Target, a bacterial NAD(P)-binding domain-containing protein: MKIGIIGAGNIGAVLALRWSEKGHDVRIANSRGPATLADVARETGATAAEARDTVAGAEVIVVTIPEAKVPNLPKDLFAGVAAGVVVIDTGNYYPRQRDGRIDGIEQGLPESRWVEQQIGRPVVKAFNNIYADHLRNRGKPAGEAGRIALPVAGDDPQAKALVMRLVEEMGFDAVDAGTIDDSWRQQPATPVYTADLDAAGLRAGLQQADPVRKPEWRATDASPGTFDAPA

Starting minibinder: MSEEEKDKKYIEKKLKEYLEALKNGESESKATEKFLDDIDKNIKMGPADAKKIIEELLEKLDGEETKKQVKELIPVVFVS

Predicted complex (target, then binder):
């Protein structure tokens, strides 16, 4: 498939590597331009490109940038992208630790609903709940004991099924985690977050998740800054 | 000293600087940004090895607040 990755952090680079190894045509972009990604492109097998060229003709697009940076994406970035193209959101909201205060999320929006509002498109939430080095190195053949399961949440059943197939291809069990309105169940501080659970454990952890966001993952007045404007 | 030992000592130093910055009232986001920048620019080991070192240092730390701060830092550095 043609896959466009917006963001070259740890998750973005691992996805670029793993999908290039599977024979997908992968393009990767950041905010600084493709010249800054020469090493990433060489190491992963992906093609470094500008953001517009990365999304052009893509069948799957991945948004994998800090939550606070999502509003900085060009407002027309997705304007020429066909409605059937799947957009994956891998993001997590780290208010005190990285992103600063995002009022919509603090007021109760699931993180991926807020991302949808910023980019003007539906998303599938996936790959947000696993350490990048585990995503790179801990895939196993289907049916093998201890295979890590990953949650996939989305409103469109066909988009969700496509992302679930990409998860399985990497050597992880894909678990249908419901809609984007259910996707808070895989956010930071939930039982499935970075827990490396198998499919049964993951389903139980999703069910046991508490909708109240824990204080460590909420903004406070003591940390008013953002990555772009630290306090 | 091996490259691995140099990187381990550097990570330990930078983690201590991170914790001291928080103790002195510096914002968590600014301290995190500095820690990420220092690690990215100055160590040669890969993320998996760096994460393992920080997890080992976590187990040796005293104080519940200090341990909590490092536990919260790990996914910010290594998930995103």
């Amino acid at each position: 498939m043609k896959i466009g990755i917006i963001g070259a952090g740890n998750i973005g680079a691992v996805l670029a590597l793993r999908w290039s190894e599977k024979g997908h045509d992968v393009r990767i972009a950041n905010s600084r331009g493709p010249a800054t990604l020469a090493d990433v492109a060489r190491e992963t097998g992906a093609t470094a490109a500008e953001a517009r060229d990365t999304v052009a003709g893509a069948e799957v697009i991945v948004v994998t940038i800090p939550e606070a940076k999502v509003p900085n994406l060009p407002k027309d970035l997705f304007a020429g992208v066909a409605a059937g193209v799947v957009v994956i959101d891998t993001g997590n909201y780290y208010p005190r630790q990285r992103d600063g205060r995002i009022d919509g999320i603090e007021q109760g929006l699931p993180e991926s609903r807020w991302v949808e509002q910023q980019i003007g498109r539906p998303v599938v939430k996936a790959f947000n709940n696993i350490y990048a080095d585990h995503l790179r190195n801990r895939g196993k053949p289907a049916g093998e004991a201890g295979r890590i399961a990953l949650p996939v949440a989305g409103d469109d059943p066909q988009a969700k099924a496509l992302v679930m197939r990409l998860v399985e291809e990497m050597g992880f069990d894909a678990v249908d985690a419901g809609t984007i309105d259910d996707s808070w169940r895989q956010q930071p501080a939930t039982p499935v977050y970075t827990a490396d659970l198998d499919a049964a454990g993951l389903r139980a952890g999703l069910q046991q998740a508490d909708p109240v966001r824990k204080p460590e993952w909420r903004a406070t007045d003591a940390s008013p800054g953002t990555f772009d404007a630290p306090a | 000293m091996s490259e691995e030992e140099k990187d381990k000592k550097y990570i330990e130093k930078k983690l201590k600087e991170y914790l001291e910055a928080l103790k002195n009232g510096e914002s968590e986001s600014k301290a995190t940004e500095k820690f990420l920048d220092d690690i990215d620019k100055n160590i040669k080991m890969g993320p998996a090895d760096a994460k393992k070192i920080i997890e080992e240092l976590l187990e040796k730390l005293d104080g519940e607040e200090t341990k909590k701060q490092v536990k919260e830092l790990i996914p910010v550095v290594f998930v995103s």

All structures and binding outcomes described here are computational predictions, and none has been measured.

### Round 1: Lys68Arg

Lys68Arg, in the binder's fourth helix, left predicted affinity about the same and was not kept. The lysine had rested against the target's Glu216, whereas the arginine sat near the target's Arg96, another positive charge. Binder Glu72 meanwhile gained a hydrogen bond to target Gln97, which may have offset any repulsion.

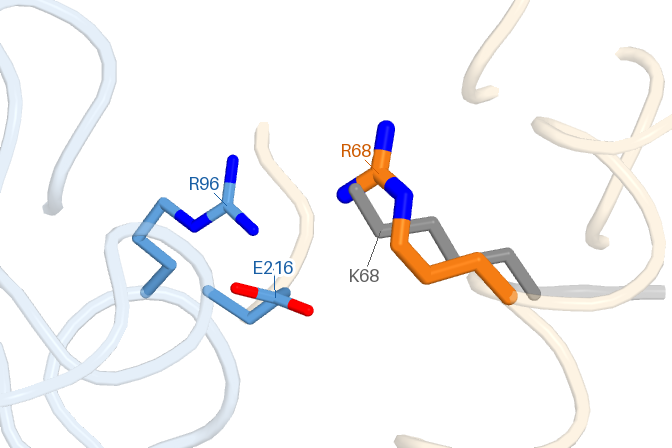
Lys68Arg, with the old side chain in gray, the new one in orange, and target residues Arg96 and Glu216 in blue. These views use one predicted model apiece and draw its polar contacts as dashes; a bond that most other predictions lack is treated as absent in the text.

### Round 2: Glu28Tyr

The modelled interaction got weaker with Glu28Tyr in helix 2, so the starting sequence remained the working design. Glu28 had lain against target Arg96 and formed a salt bridge with it. Tyrosine is bulkier and uncharged, but the variant could not be placed reliably, leaving the structural cause uncertain.

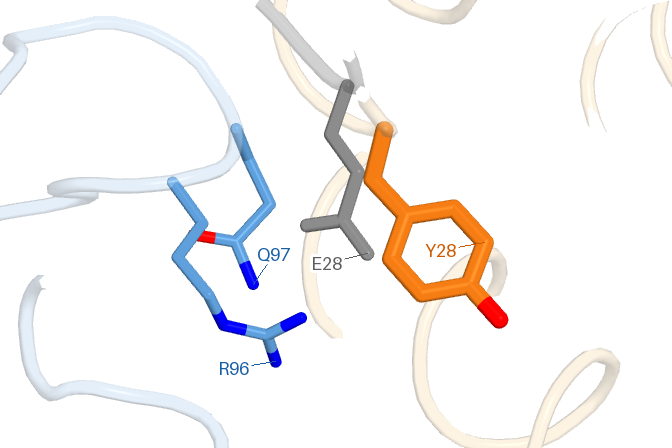
Glu28Tyr laid onto the earlier design's pose, with target Arg96 and Gln97.

### Round 3: Pro47Gln

Pro47Gln in helix 3 was predicted to boost binding and was carried forward. Proline had only grazed the target's Asn10, while glutamine settled against it and made a hydrogen bond. A longer side chain ending in an amide is a natural partner for asparagine, which plausibly explains the gain.

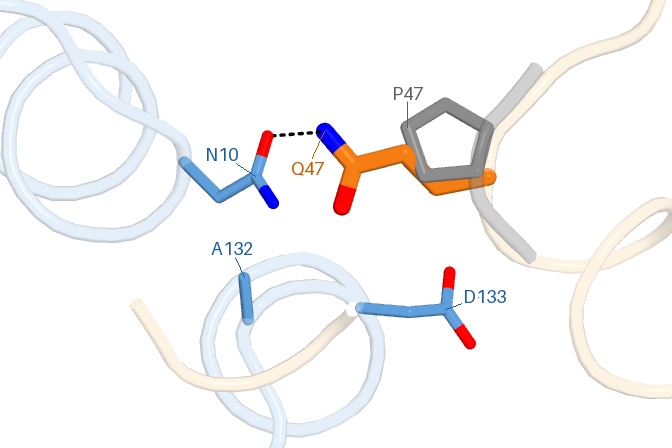
Pro47Gln with target Asn10, Ala132 and Asp133.

### Round 4: Lys51Tyr

With Lys51Tyr in helix 3, predicted affinity decreased sharply, and the mutation was dropped. Lys51 had leaned on the ring of target Tyr131, and the tyrosine variant gave no dependable bound arrangement. A rigid ring may fit poorly where a slender, flexible chain had been.

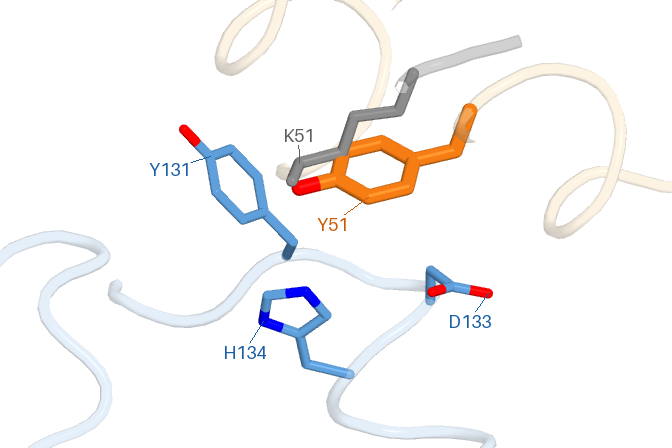
Lys51Tyr with target Tyr131, Asp133 and His134.

### Round 5: Lys51Phe

The Lys51Phe variant was predicted to bind much more weakly than the working design, so lysine stayed. Again, no trustworthy model showed what became of the contact with target Tyr131. Since phenylalanine lacks tyrosine's hydroxyl, the shared problem was more likely aromatic bulk or the missing positive charge.

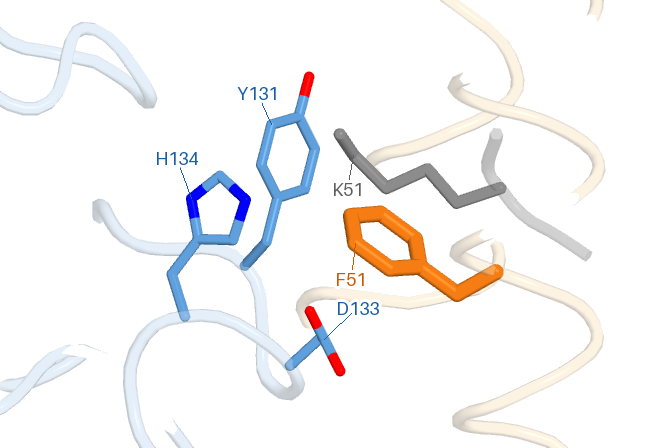
Lys51Phe beside target Tyr131, Asp133 and His134.

### Round 6: Pro75Ile

Predicted affinity increased greatly with Pro75Ile in helix 4, which joined Gln47 in the working design. Proline had contacted the target's Tyr193. Isoleucine preserved that contact and also reached target Tyr94 and Trp217, so its branched hydrocarbon probably filled this aromatic patch more completely. Replacing proline also restores a backbone NH, which may have helped the helix.

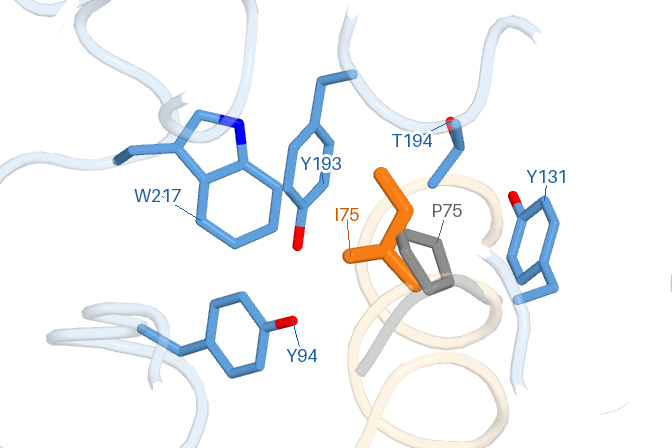
Pro75Ile with target Tyr94, Tyr131, Tyr193, Thr194 and Trp217.

### Round 7: Ser29Arg

Ser29Arg in helix 2 ranked about level with the working design and was not adopted. Both residues made the same main-chain hydrogen bond with target Arg96 and touched target Arg98. Arginine added contact with the target's Gln97 but gave up serine's hydrogen bond to the target backbone at Ala231, apparently an even trade.

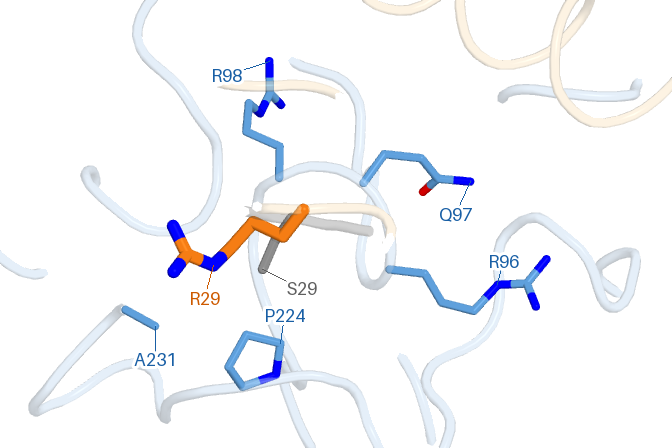
Ser29Arg with target Arg96, Gln97, Arg98, Pro224 and Ala231.

### Round 8: Lys51Glu

Lys51Glu, a charge reversal in helix 3, was predicted to diminish binding severely and was discarded. The shorter glutamate hardly reached target Tyr131, against which lysine had packed, and its charge may have been unwelcome near target Asp133. Together with the aromatic substitutions, this suggested a preference for a long, flexible, positive side chain.

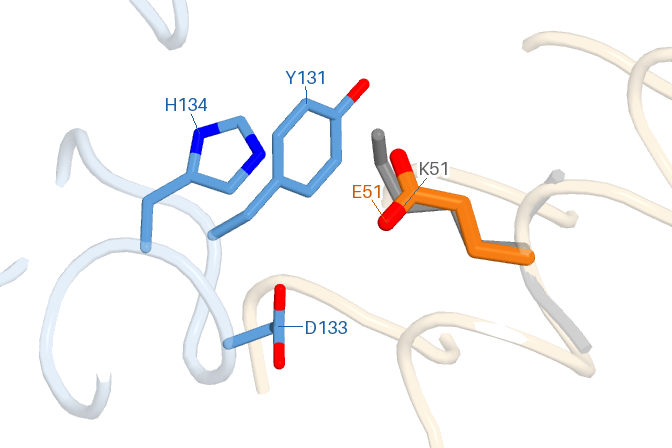
Lys51Glu with target Tyr131, Asp133 and His134.

### Round 9: Val77Glu

The modelled interaction became far weaker with Val77Glu in helix 4, and valine was retained. Val77 had hydrogen-bonded to target Asn10 through its backbone, something glutamate could in principle also do. The variant's placement was too uncertain to explain the loss, though a charge may be costly so close to the target surface.

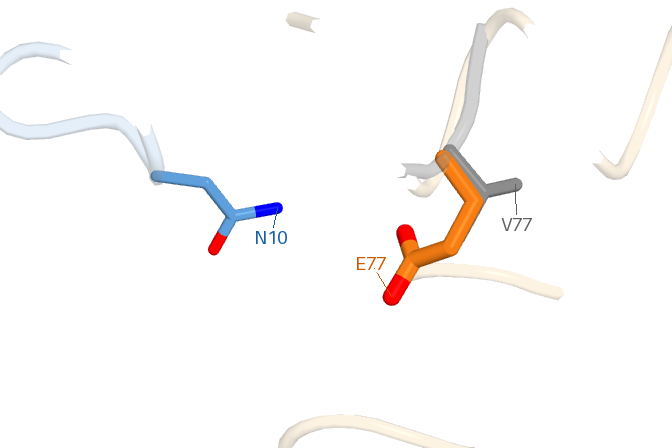
Val77Glu with target Asn10.

### Round 10: Glu72His

Glu72His in helix 4 ranked worse than the working design and was set aside. Glutamate had formed a salt bridge with target Arg96, hydrogen-bonded to target Gln97 and touched target Trp217. Histidine lost the salt bridge, kept the other interactions and added packing against the target's Gln97 and Glu216.

Elsewhere, binder Glu28 lost its own salt bridge to Arg96 and came against Gln97, while binder Val76 reached target Arg98. With gains and losses so mixed, the contacts did not single out a cause.

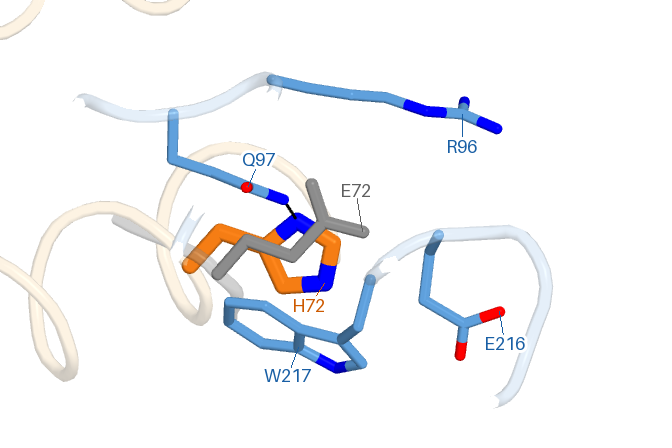
Glu72His with target Arg96, Gln97, Glu216 and Trp217.

### Round 11: Ile74Leu

Predicted binding was essentially unchanged by Ile74Leu in helix 4, so isoleucine stayed. Leucine gave up most of isoleucine's contact with target Tyr131. However, binder Lys51 gained a salt bridge to target Asp133 and a hydrogen bond to target His134, and binder Lys68 paired with target Glu216. These polar gains may have balanced the looser packing.

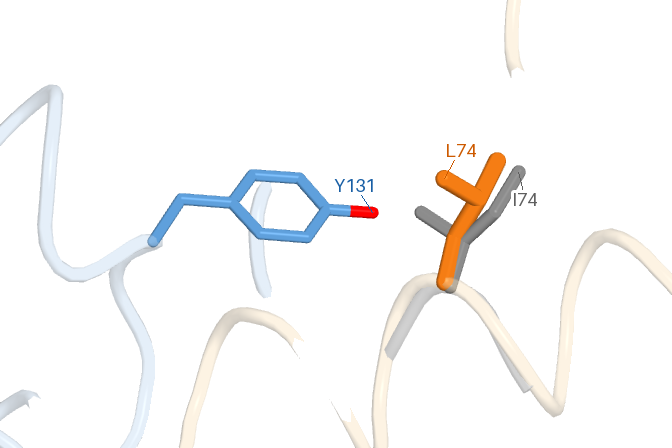
Ile74Leu with target Tyr131.

### Round 12: Ser80Leu

Ser80Leu, at the binder's C-terminus, caused a large decrease in predicted affinity and was rejected. Serine had shared a backbone-to-backbone hydrogen bond with target Asn10. Leucine's backbone still bonded to that residue, but no longer to its main chain. The larger side chain may have lacked room and displaced the end of the binder.

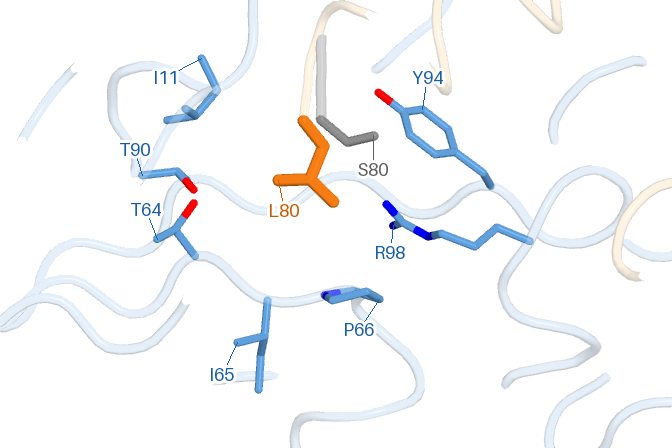
Ser80Leu with target Ile11, Thr64, Ile65, Pro66, Thr90, Tyr94 and Arg98.

### Round 13: Val79Phe

Val79Phe in helix 4 ranked far worse, leaving the working design unchanged. Valine had nestled against target Tyr131, whereas the phenylalanine variant had no convincing docked position. The ring was possibly too large for the available space.

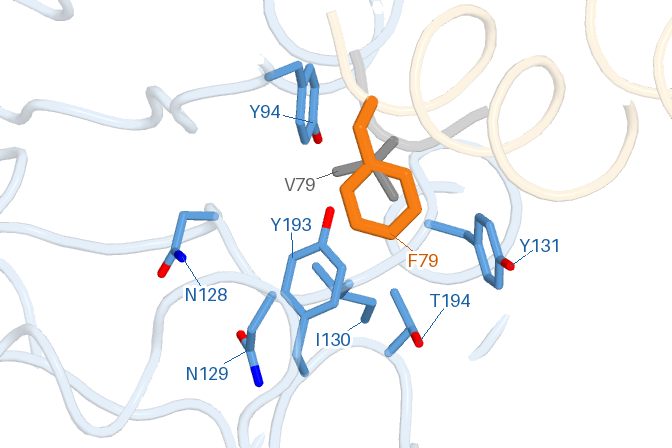
Val79Phe with target Tyr94, Asn128, Asn129, Ile130, Tyr131, Tyr193 and Thr194.

### Round 14: Val79Ile

Val79Ile was predicted to diminish binding and was not kept. Isoleucine maintained valine's contact with target Tyr131 and extended to target Tyr193 and Thr194. Touching more residues need not mean fitting better. If valine already filled the space, an extra methylene would crowd it, consistent with the heavier penalty for phenylalanine.

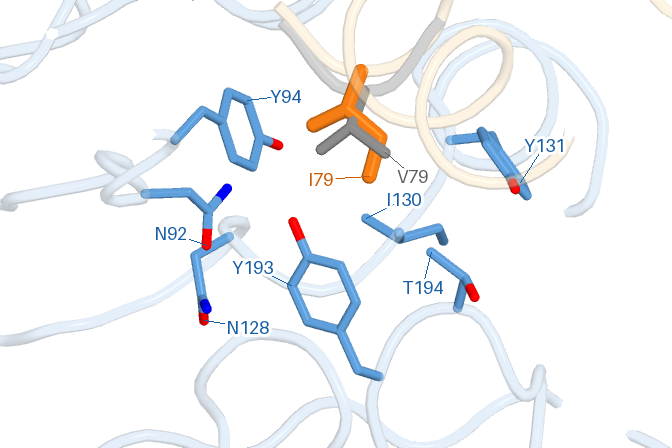
Val79Ile with target Asn92, Tyr94, Asn128, Ile130, Tyr131, Tyr193 and Thr194.

### Round 15: Ala48Arg

With Ala48Arg in helix 3, the binder was predicted to bind more weakly, so alanine remained. Both residues sat against target Asp133, but arginine formed no salt bridge despite its opposite charge. Binder Gln47 picked up packing against target Asn10. These contacts did not account for the decline.

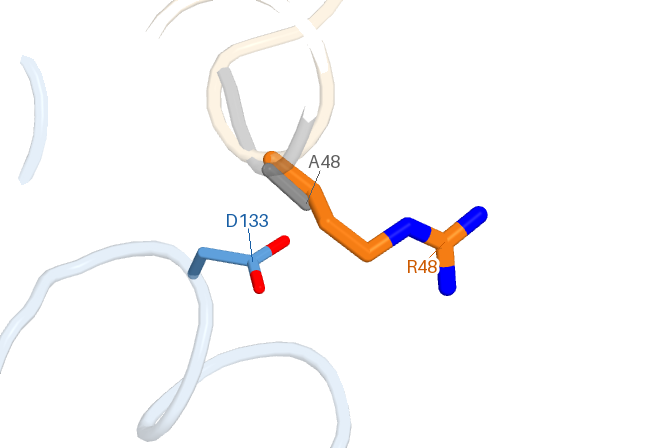
Ala48Arg with target Asp133.

### Round 16: Phe78Arg

Predicted affinity decreased steeply with Phe78Arg in helix 4, and the mutation was abandoned. Phenylalanine had lain against target Tyr131 while its main chain hydrogen-bonded with that of target Ala132. The variant's binding mode was unresolved, but exchanging a nonpolar ring for a charged chain could have disturbed both interactions.

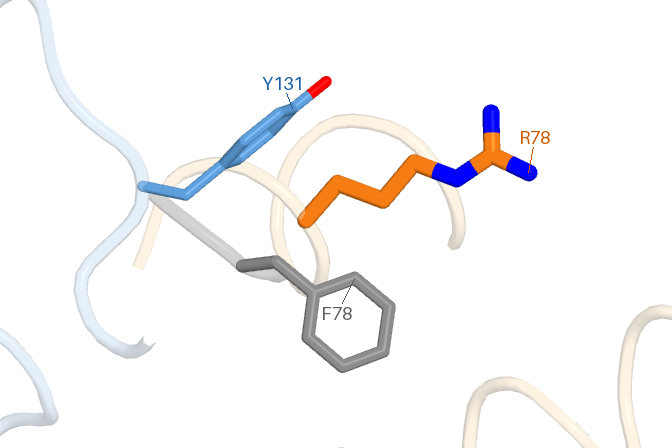
Phe78Arg with target Tyr131.

### Round 17: Glu72Ile

The modelled interaction got stronger with Glu72Ile in helix 4, and it entered the working design. Isoleucine surrendered glutamate's salt bridge to target Arg96 and hydrogen bond to target Gln97. It instead packed against the target's Gln97 and Glu216 while keeping contact with Trp217.

Binder Glu28 exchanged its Arg96 salt bridge for a hydrogen bond and packing with Gln97, and binder Ser29 shifted its packing from target Arg98 to Gln97. Histidine had lost the same salt bridges and touched the same residues yet ranked worse, so isoleucine's shape and nonpolar character probably made the difference.

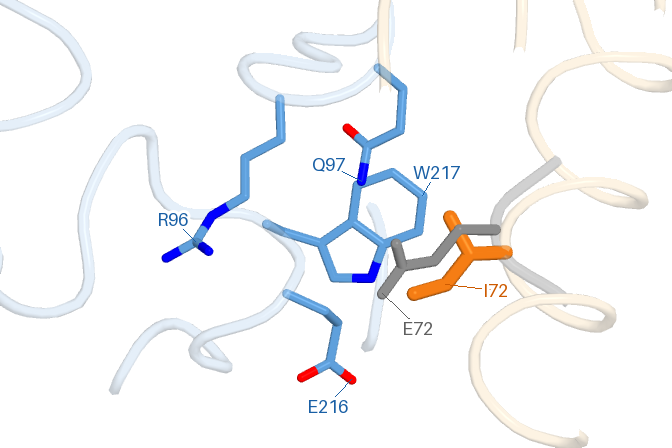
Glu72Ile with target Arg96, Gln97, Glu216 and Trp217.

### What the predictions favor

The best design combined Pro47Gln, Glu72Ile and Pro75Ile. Its interface was modelled with confidence, and it was predicted to bind far more tightly than the starting minibinder.

Final sequence: MSEEEKDKKYIEKKLKEYLEALKNGESESKATEKFLDDIDKNIKMGQADAKKIIEELLEKLDGEETKKQVKILIIVVFVS

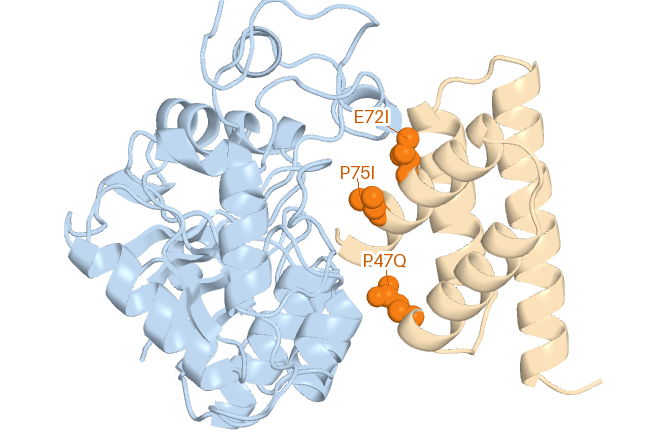
The final complex, with the target in pale blue, the binder in pale orange, and the Pro47Gln, Glu72Ile and Pro75Ile side chains as orange spheres.

The predictions favor a binder whose fourth helix presents closely fitting nonpolar side chains to the target's aromatic residues. Binder Ile72, Ile75 and Val76 together covered the target's Tyr94, Tyr193 and Trp217, with Ile75 bringing the largest predicted gain. Binder Ile74, Phe78 and Val79 met target Tyr131, joined by the long, positive Lys51 from helix 3.

Around that core, the models favor hydrogen bonds. Target Asn10 engaged the binder's Gln47 and the backbone of Val77 and Ser80, while binder Ser29 and Phe78 paired with the target's main chain at Arg96 and Ala132, respectively. Glutamate was preferred to tyrosine at binder position 28, although the best design did without salt bridges to Arg96.

The binder changes to avoid, by these predictions, are aromatic or acidic residues at 51, histidine at 72, glutamate at 77, arginine at 78, and added bulk at 48, 79 or 80, where compact alanine, valine and serine ranked better than every replacement tried.